A nanobody against a PspA/IM30 family protein

The target is a PspA/IM30 family protein, or possibly one domain of it, from unclassified Nitrospirota.

Target sequence: MMSRFRRFKSDFRTGWAKVRQGTAKVADRSLEEMEFLRLKFQLYKVEDQIKEHLRAAGERAFQLIERKGGGVLEDKEIQDLFRKVDQLKQEEARIRFEMDQIKDQG

Starting nanobody, numbered sequentially along the chain: QVQLQESGGGLVQPGGSLRLSCAASGDISRVDIMGWYRQAPGHQRELVAVKARSGSAVYTESVKGRFTISRDNARKMVYLQMNSLKPEDTAVYYCNATEFPGGDLTGGDERYWGQGTQVTVSS

The predicted pose of the binder on its target:
Amino acid sequence: MMSRFRRFKSDFRTGWAKVRQGTAKVADRSLEEMEFLRLKFQLYKVEDQIKEHLRAAGERAFQLIERKGGGVLEDKEIQDLFRKVDQLKQEEARIRFEMDQIKDQG
Amino acid sequence: QVQLQESGGGLVQPGGSLRLSCAASGDISRVDIMGWYRQAPGHQRELVAVKARSGSAVYTESVKGRFTISRDNARKMVYLQMNSLKPEDTAVYYCNATEFPGGDLTGGDERYWGQGTQVTVSS
């Protein structure tokens, strides 16, 4: 199992070099590379969304502490933002699982 | 380090065409991916198109068939040809360069950004 992972990682890197050098096996490795790229950029999008929601929650929490001295965990806006983050973390996990499956198949 | 400078943005009518250019400087020998993102007011920055060193390209669904990304390695340029432009394409367009120091797309990365160029599609 670990040797297949190391072989996949090596083959993936070698595939990039062969595609770059114009080798005859470009088609299969190009499709695999394109799927990795698509998933990687979906992952960036999810990560950016999590960061923005956490930034908004922090800003709201600061305002609540400044104006009312607390009530952060009871605030519906913060609860909604944290629920969105939880959903996005589930999506992040699905994307990472899909990326791992592609590595195992290669 | 890598520095990126966009150009070619402007005002264009719906159905028109525009070509964005991105000049890269610095050490681009390790840049694995170059591409374009865009950000409209009130929206998060989104992927438009990227082109890997290998020549593989990925496009967001809404631009497939209308936009084409290309690279000129000798001139250290990446281009975005935008045809059949629509009002929803209005955004600031950012050039991006991405390195994967470990050579593995699932690993760590470093991303470099330009300052952006405005594209406005309006009648």

All structures and effects described here were computed, and none was measured by experiment.

The first mutant, S56R/T106A, changed CDR2 and CDR3 of the starting binder, which had no reliable pose and so no contacts to assign. It was predicted to lose affinity. The mutant could not be placed reliably either, leaving no structural explanation.

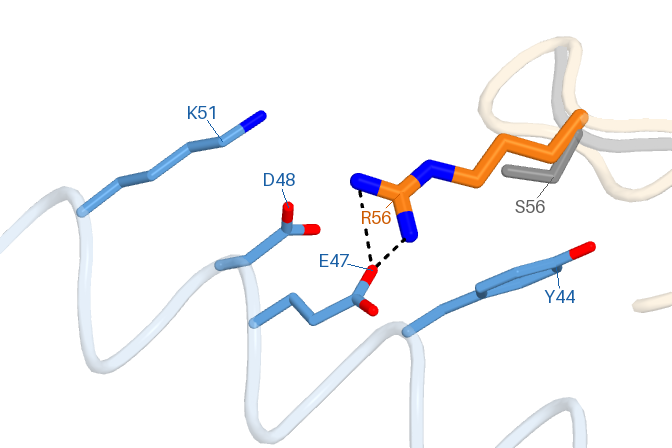
S56R near target Y44, E47, D48 and K51, with the old binder laid onto the new pose (old side chain gray, new orange, target residues blue). Here and below, any dashes link polar atoms that lie close in one sampled model; only those that persist from model to model count as bonds in the text.

V50W/L105Y enlarged two aliphatic residues in the same loops of the unplaced starting binder. The pair strengthened predicted binding and became the best design so far. A credible pose appeared, with W50 against target L37, K40, F41 and Y44, while Y105 lay on target F36 and K40 and hydrogen-bonded to K40 through its backbone. The larger rings probably covered more of this hydrophobic helical face, though their contributions could not be separated.

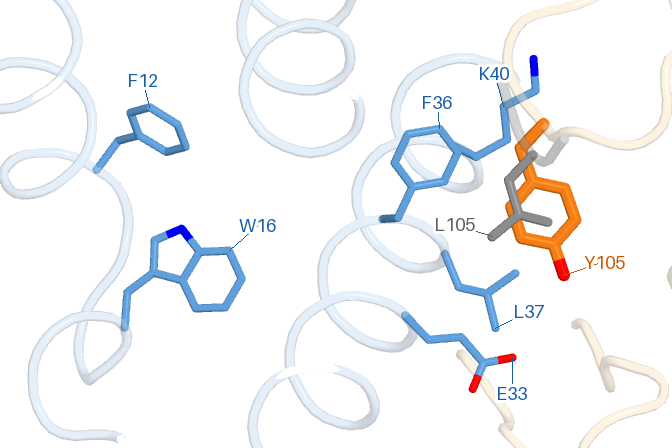
L105Y with target F12, W16, E33, F36, L37 and K40.

W50Y/T106D altered that new tryptophan and a threonine that grazed target K103. The computed result was a steep decline from the best design so far, with no dependable pose. An aspartate might have been expected to suit the lysine, but either it or the smaller ring at 50 was evidently unfavorable in this setting.

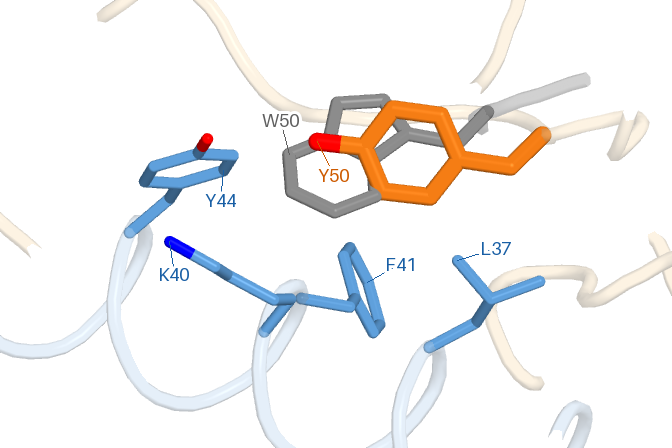
W50Y with target L37, K40, F41 and Y44.

F100L/T106V changed the same threonine along with binder F100, which rested on target K40 and Y44. In the model it was a weaker binder, and its placement was uncertain. Leucine lacks the flat ring and valine the hydroxyl, and either loss could have mattered.

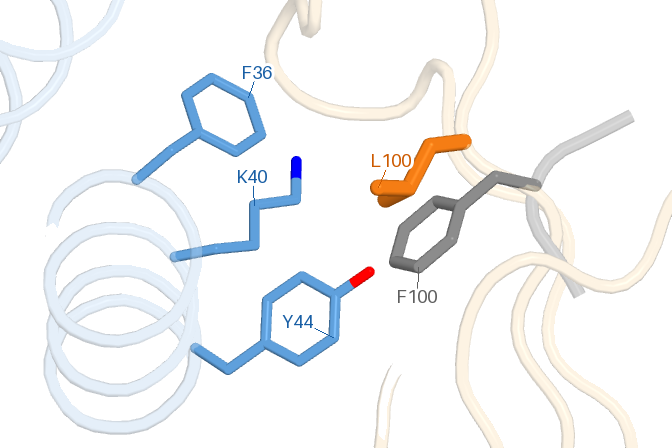
F100L with target F36, K40 and Y44.

In A57T/N96W/T98V, binder A57 had brushed target M34, N96 had no consistent contact, and T98 just reached target Y44. The mutant showed a large predicted gain in affinity and was carried forward. W96 now packed on Y44, V98 still only skimmed it, and T57 had no stable partner. Elsewhere, binder Y37 and Q44 gained hydrogen bonds to target D48 and its backbone, respectively, and T106 settled on target K103. Binder V58 lost its packing on target L37, as did F100 and D109 on Y44. The new aromatic contact was a plausible cause, but the interface had shifted and no replacement was tested alone.

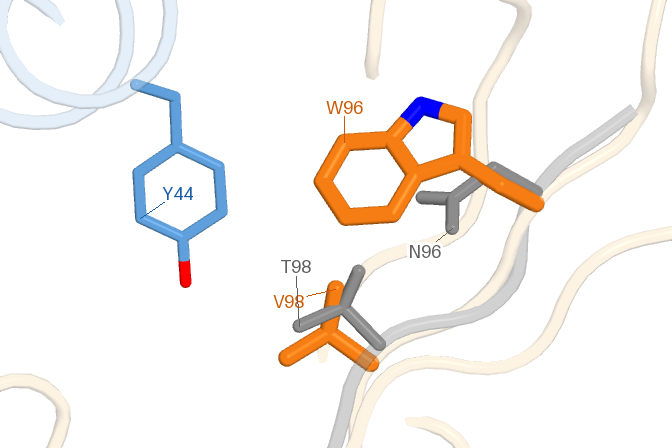
T98V and N96W beside target Y44.

S54L/D109E replaced two hydrogen-bonding residues, S54 paired with target E33 and D109 with target Y44. It greatly weakened predicted binding, and no clear pose remained. Leucine cannot donate a side-chain hydrogen bond to E33, a likelier problem than lengthening an acid by one carbon.

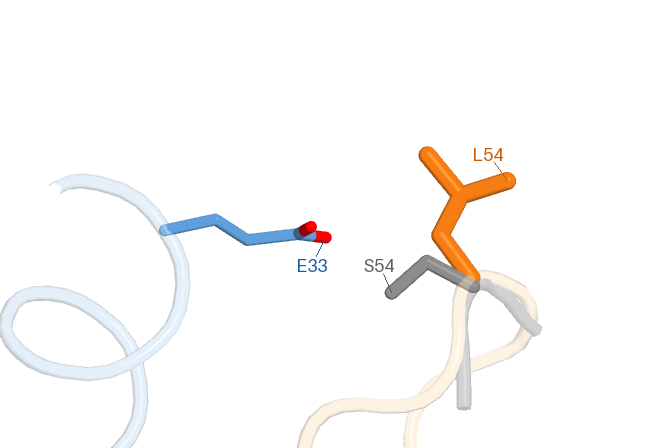
S54L near target E33, laid onto the earlier design's pose.

By this stage F100 lay on target K40, while T106 packed on target F36 and K103 and hydrogen-bonded to the latter. F100K/T106I changed both, and modelled affinity fell sharply. The binder no longer docked convincingly, perhaps because it set a lysine beside K40 and removed the hydroxyl available to K103.

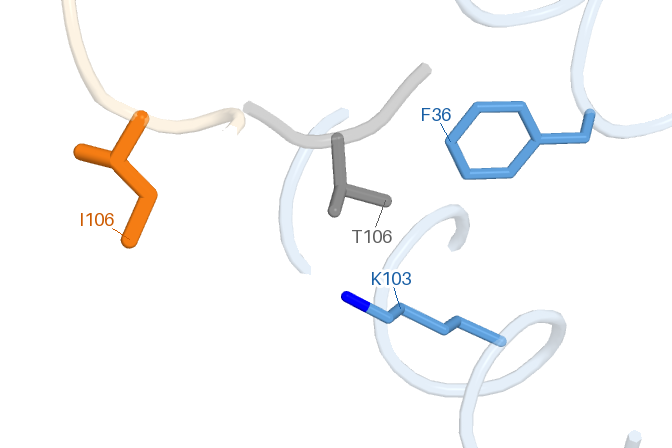
T106I near target F36 and K103, laid onto the earlier design's pose.

S54P/D104S changed the serine bonded to target E33 and an aspartate with no persistent contact. The mutant appeared much weaker in the calculation and had no trustworthy pose. Proline would remove the hydrogen bond and constrain CDR2, although an indirect role for D104 could not be excluded.

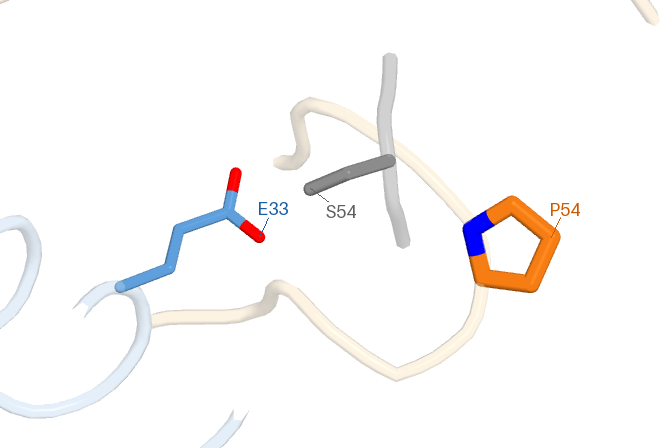
S54P near target E33, laid onto the earlier design's pose.

Y59K/V98A involved two marginal contacts, Y59 with target F41 and V98 with target Y44. It brought a large predicted loss in affinity, and the pose became unreliable. Such light contacts did not explain the result; these residues may have supported the binder's own structure.

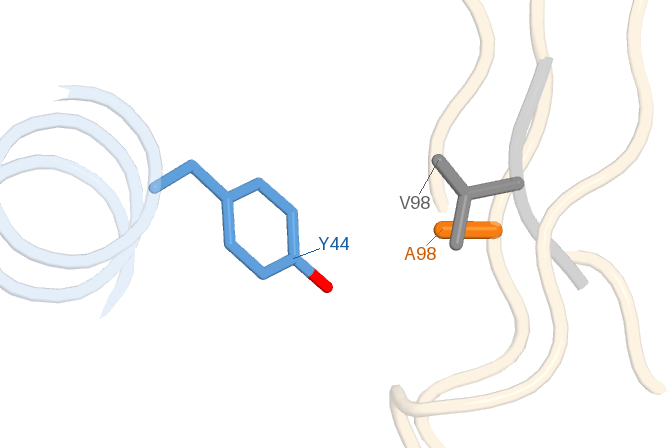
V98A beside target Y44.

Y105F/R111L changed two well-connected CDR3 residues. Y105 packed on target E33, F36 and L37 and kept its backbone bond to K40. R111 lay on target Y44 and formed a salt bridge with E47, though close to the like charge of K51. The pair markedly weakened modelled binding and left no secure pose. Losing the salt bridge or the tyrosine hydroxyl may have outweighed any relief from repulsion.

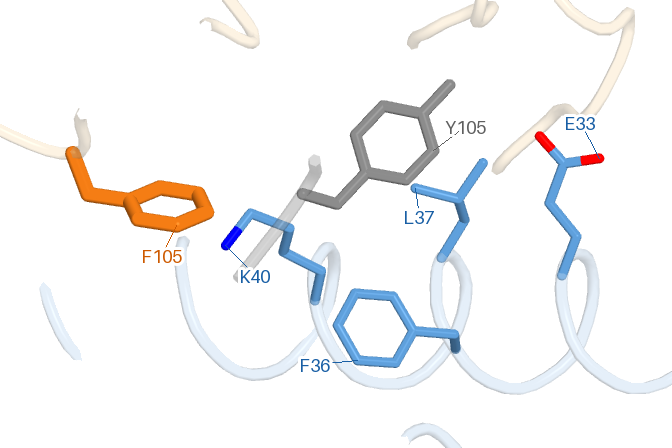
Y105F near target E33, F36, L37 and K40, laid onto the earlier design's pose.

I33T/S54G/Y105F repeated that tyrosine replacement, also changing CDR1's I33, which grazed target L37, and the serine paired with target E33. The prediction was a steep decline, without a definite pose. Two hydroxyls near E33 had gone together, which suggested that this glutamate favored polar partners.

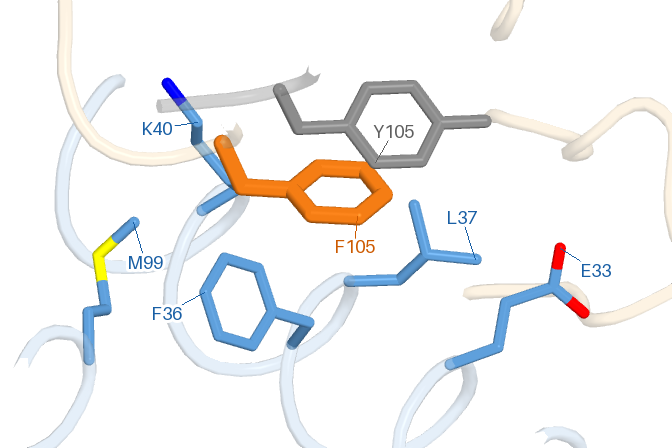
Y105F with target E33, F36, L37, K40 and M99.

In S56W/F100E, the serine had lightly touched target E33, M34 and L37, and the phenylalanine had covered target K40. The modelled mutant was a far weaker binder and could not be placed with confidence. Tryptophan may have crowded the helix, and glutamate, despite its complementary charge, would offer little packing against the lysine's hydrocarbon stem.

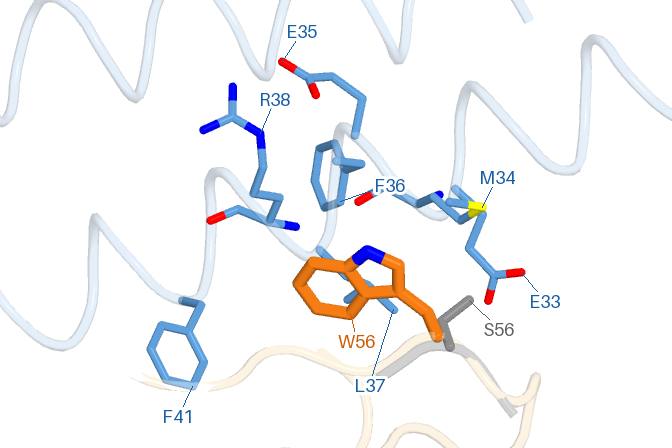
S56W near target E33, M34, F36, L37 and R38, laid onto the earlier design's pose.

A52L/F100E/R111V combined the same glutamate with changes to A52, just touching target L37, and R111, engaged with target Y44 and E47. Predicted affinity dropped heavily and the pose was lost. With a ring and a salt bridge removed at once, little could be concluded about position 52.

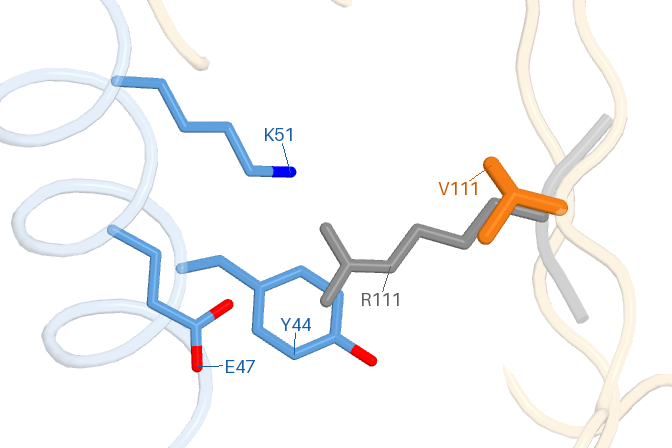
R111V near target Y44, E47 and K51, laid onto the earlier design's pose.

Y59F/F100L trimmed the tyrosine at the edge of target F41 and the phenylalanine on target K40. It greatly weakened computed binding, leaving the placement unresolved. Every mutant lacking F100 had fared worse, which pointed to that ring, although it was never changed alone.

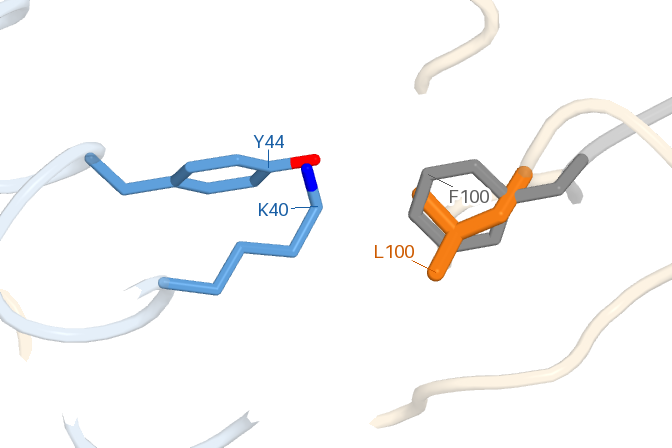
F100L near target K40 and Y44, laid onto the earlier design's pose.

W50Y/Y59F paired the same replacement at 59 with a change to W50, then lying on target K40, F41 and Y44. The prediction was an improvement, and this became the best design so far. Y50 packed on target L37, F41 and Y44 and hydrogen-bonded to the backbone of L37 and F41, while F59 stayed peripheral. Binder I33 and A52 gained packing on target L37, and binder L47 on target Y44. The smaller ring may have allowed a closer fit. Since both replacements had appeared in weaker mutants, their value probably depended on the accompanying residues.

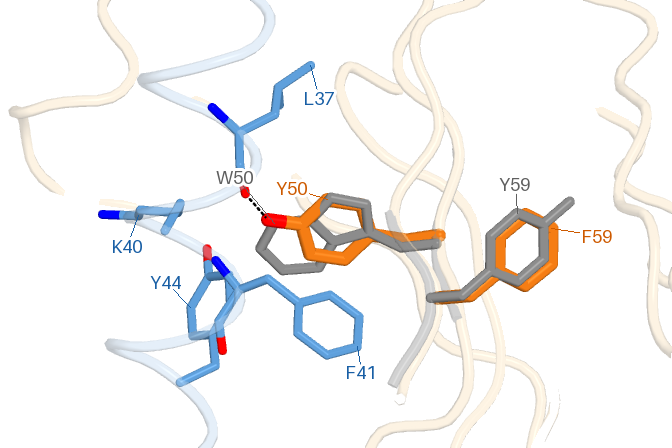
W50Y and Y59F with target L37, K40, F41 and Y44.

Y50V/D109E changed this tyrosine and the aspartate bonded to target Y44. In the model, binding was about the same, and the mutant was not kept. V50 still packed on target L37 and F41 but lost Y44 and the backbone bonds. Binder S56 also lost its bond to target E33, Y105 its packing on L37, and T106 its packing on F36. E109 kept the Y44 hydrogen bond, packed on that ring and reached target K40 for a salt bridge, which may have offset the losses.

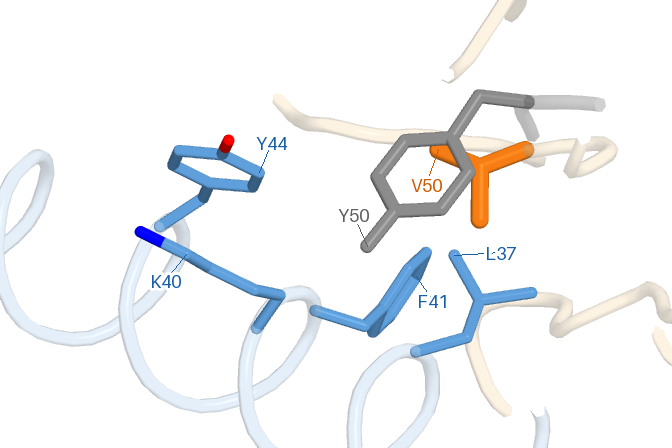
Y50V with target L37, K40, F41 and Y44.

Y50V/S54L again removed the tyrosine, together with the serine bonded to target E33. It showed a large predicted loss in affinity and no reliable pose. Valine had been tolerated alongside E109, so the likely causes were the leucine at 54, the absence of that compensating glutamate, or both.

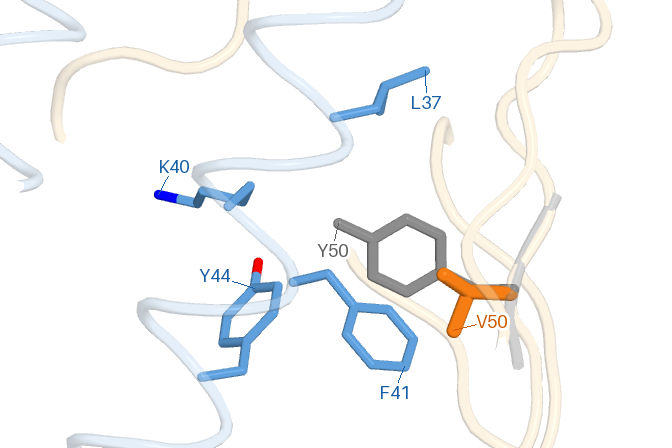
Y50V near target L37, K40, F41 and Y44, laid onto the earlier design's pose.

The best design overall carried V50Y/A57T/Y59F/N96W/T98V/L105Y. It was predicted to bind far better than the start, with moderate confidence in its interface.

Final sequence: QVQLQESGGGLVQPGGSLRLSCAASGDISRVDIMGWYRQAPGHQRELVAYKARSGSTVFTESVKGRFTISRDNARKMVYLQMNSLKPEDTAVYYCWAVEFPGGDYTGGDERYWGQGTQVTVSS

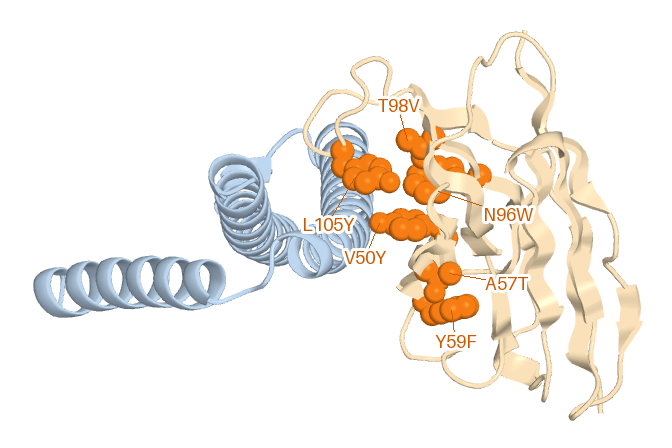
The whole final complex, with the target pale blue, the binder pale orange and side chains that differ from the start as orange spheres.

The predictions favor a binder that covers the helical face formed by target F36, L37, K40, F41 and Y44 with aromatic side chains: tyrosine at binder positions 50 and 105, tryptophan at 96 and phenylalanine at 100. Binder I33, L47, A52 and V58 add nonpolar packing. Position 50 has some latitude, since tryptophan also worked and valine was tolerated with glutamate at 109.

Around that core, the models favor polar partners: binder S54, S56 and Y105 for target E33, D104 and T106 for target K103, an acid at 109 for target Y44, R111 for target E47, and framework Y37 for target D48. They argue against replacing F100 with an aliphatic or charged residue, removing the hydroxyls at 54, 105 or 106, or making 111 hydrophobic. All of these changes were tested in combinations, so the preferences at individual positions remain inferences.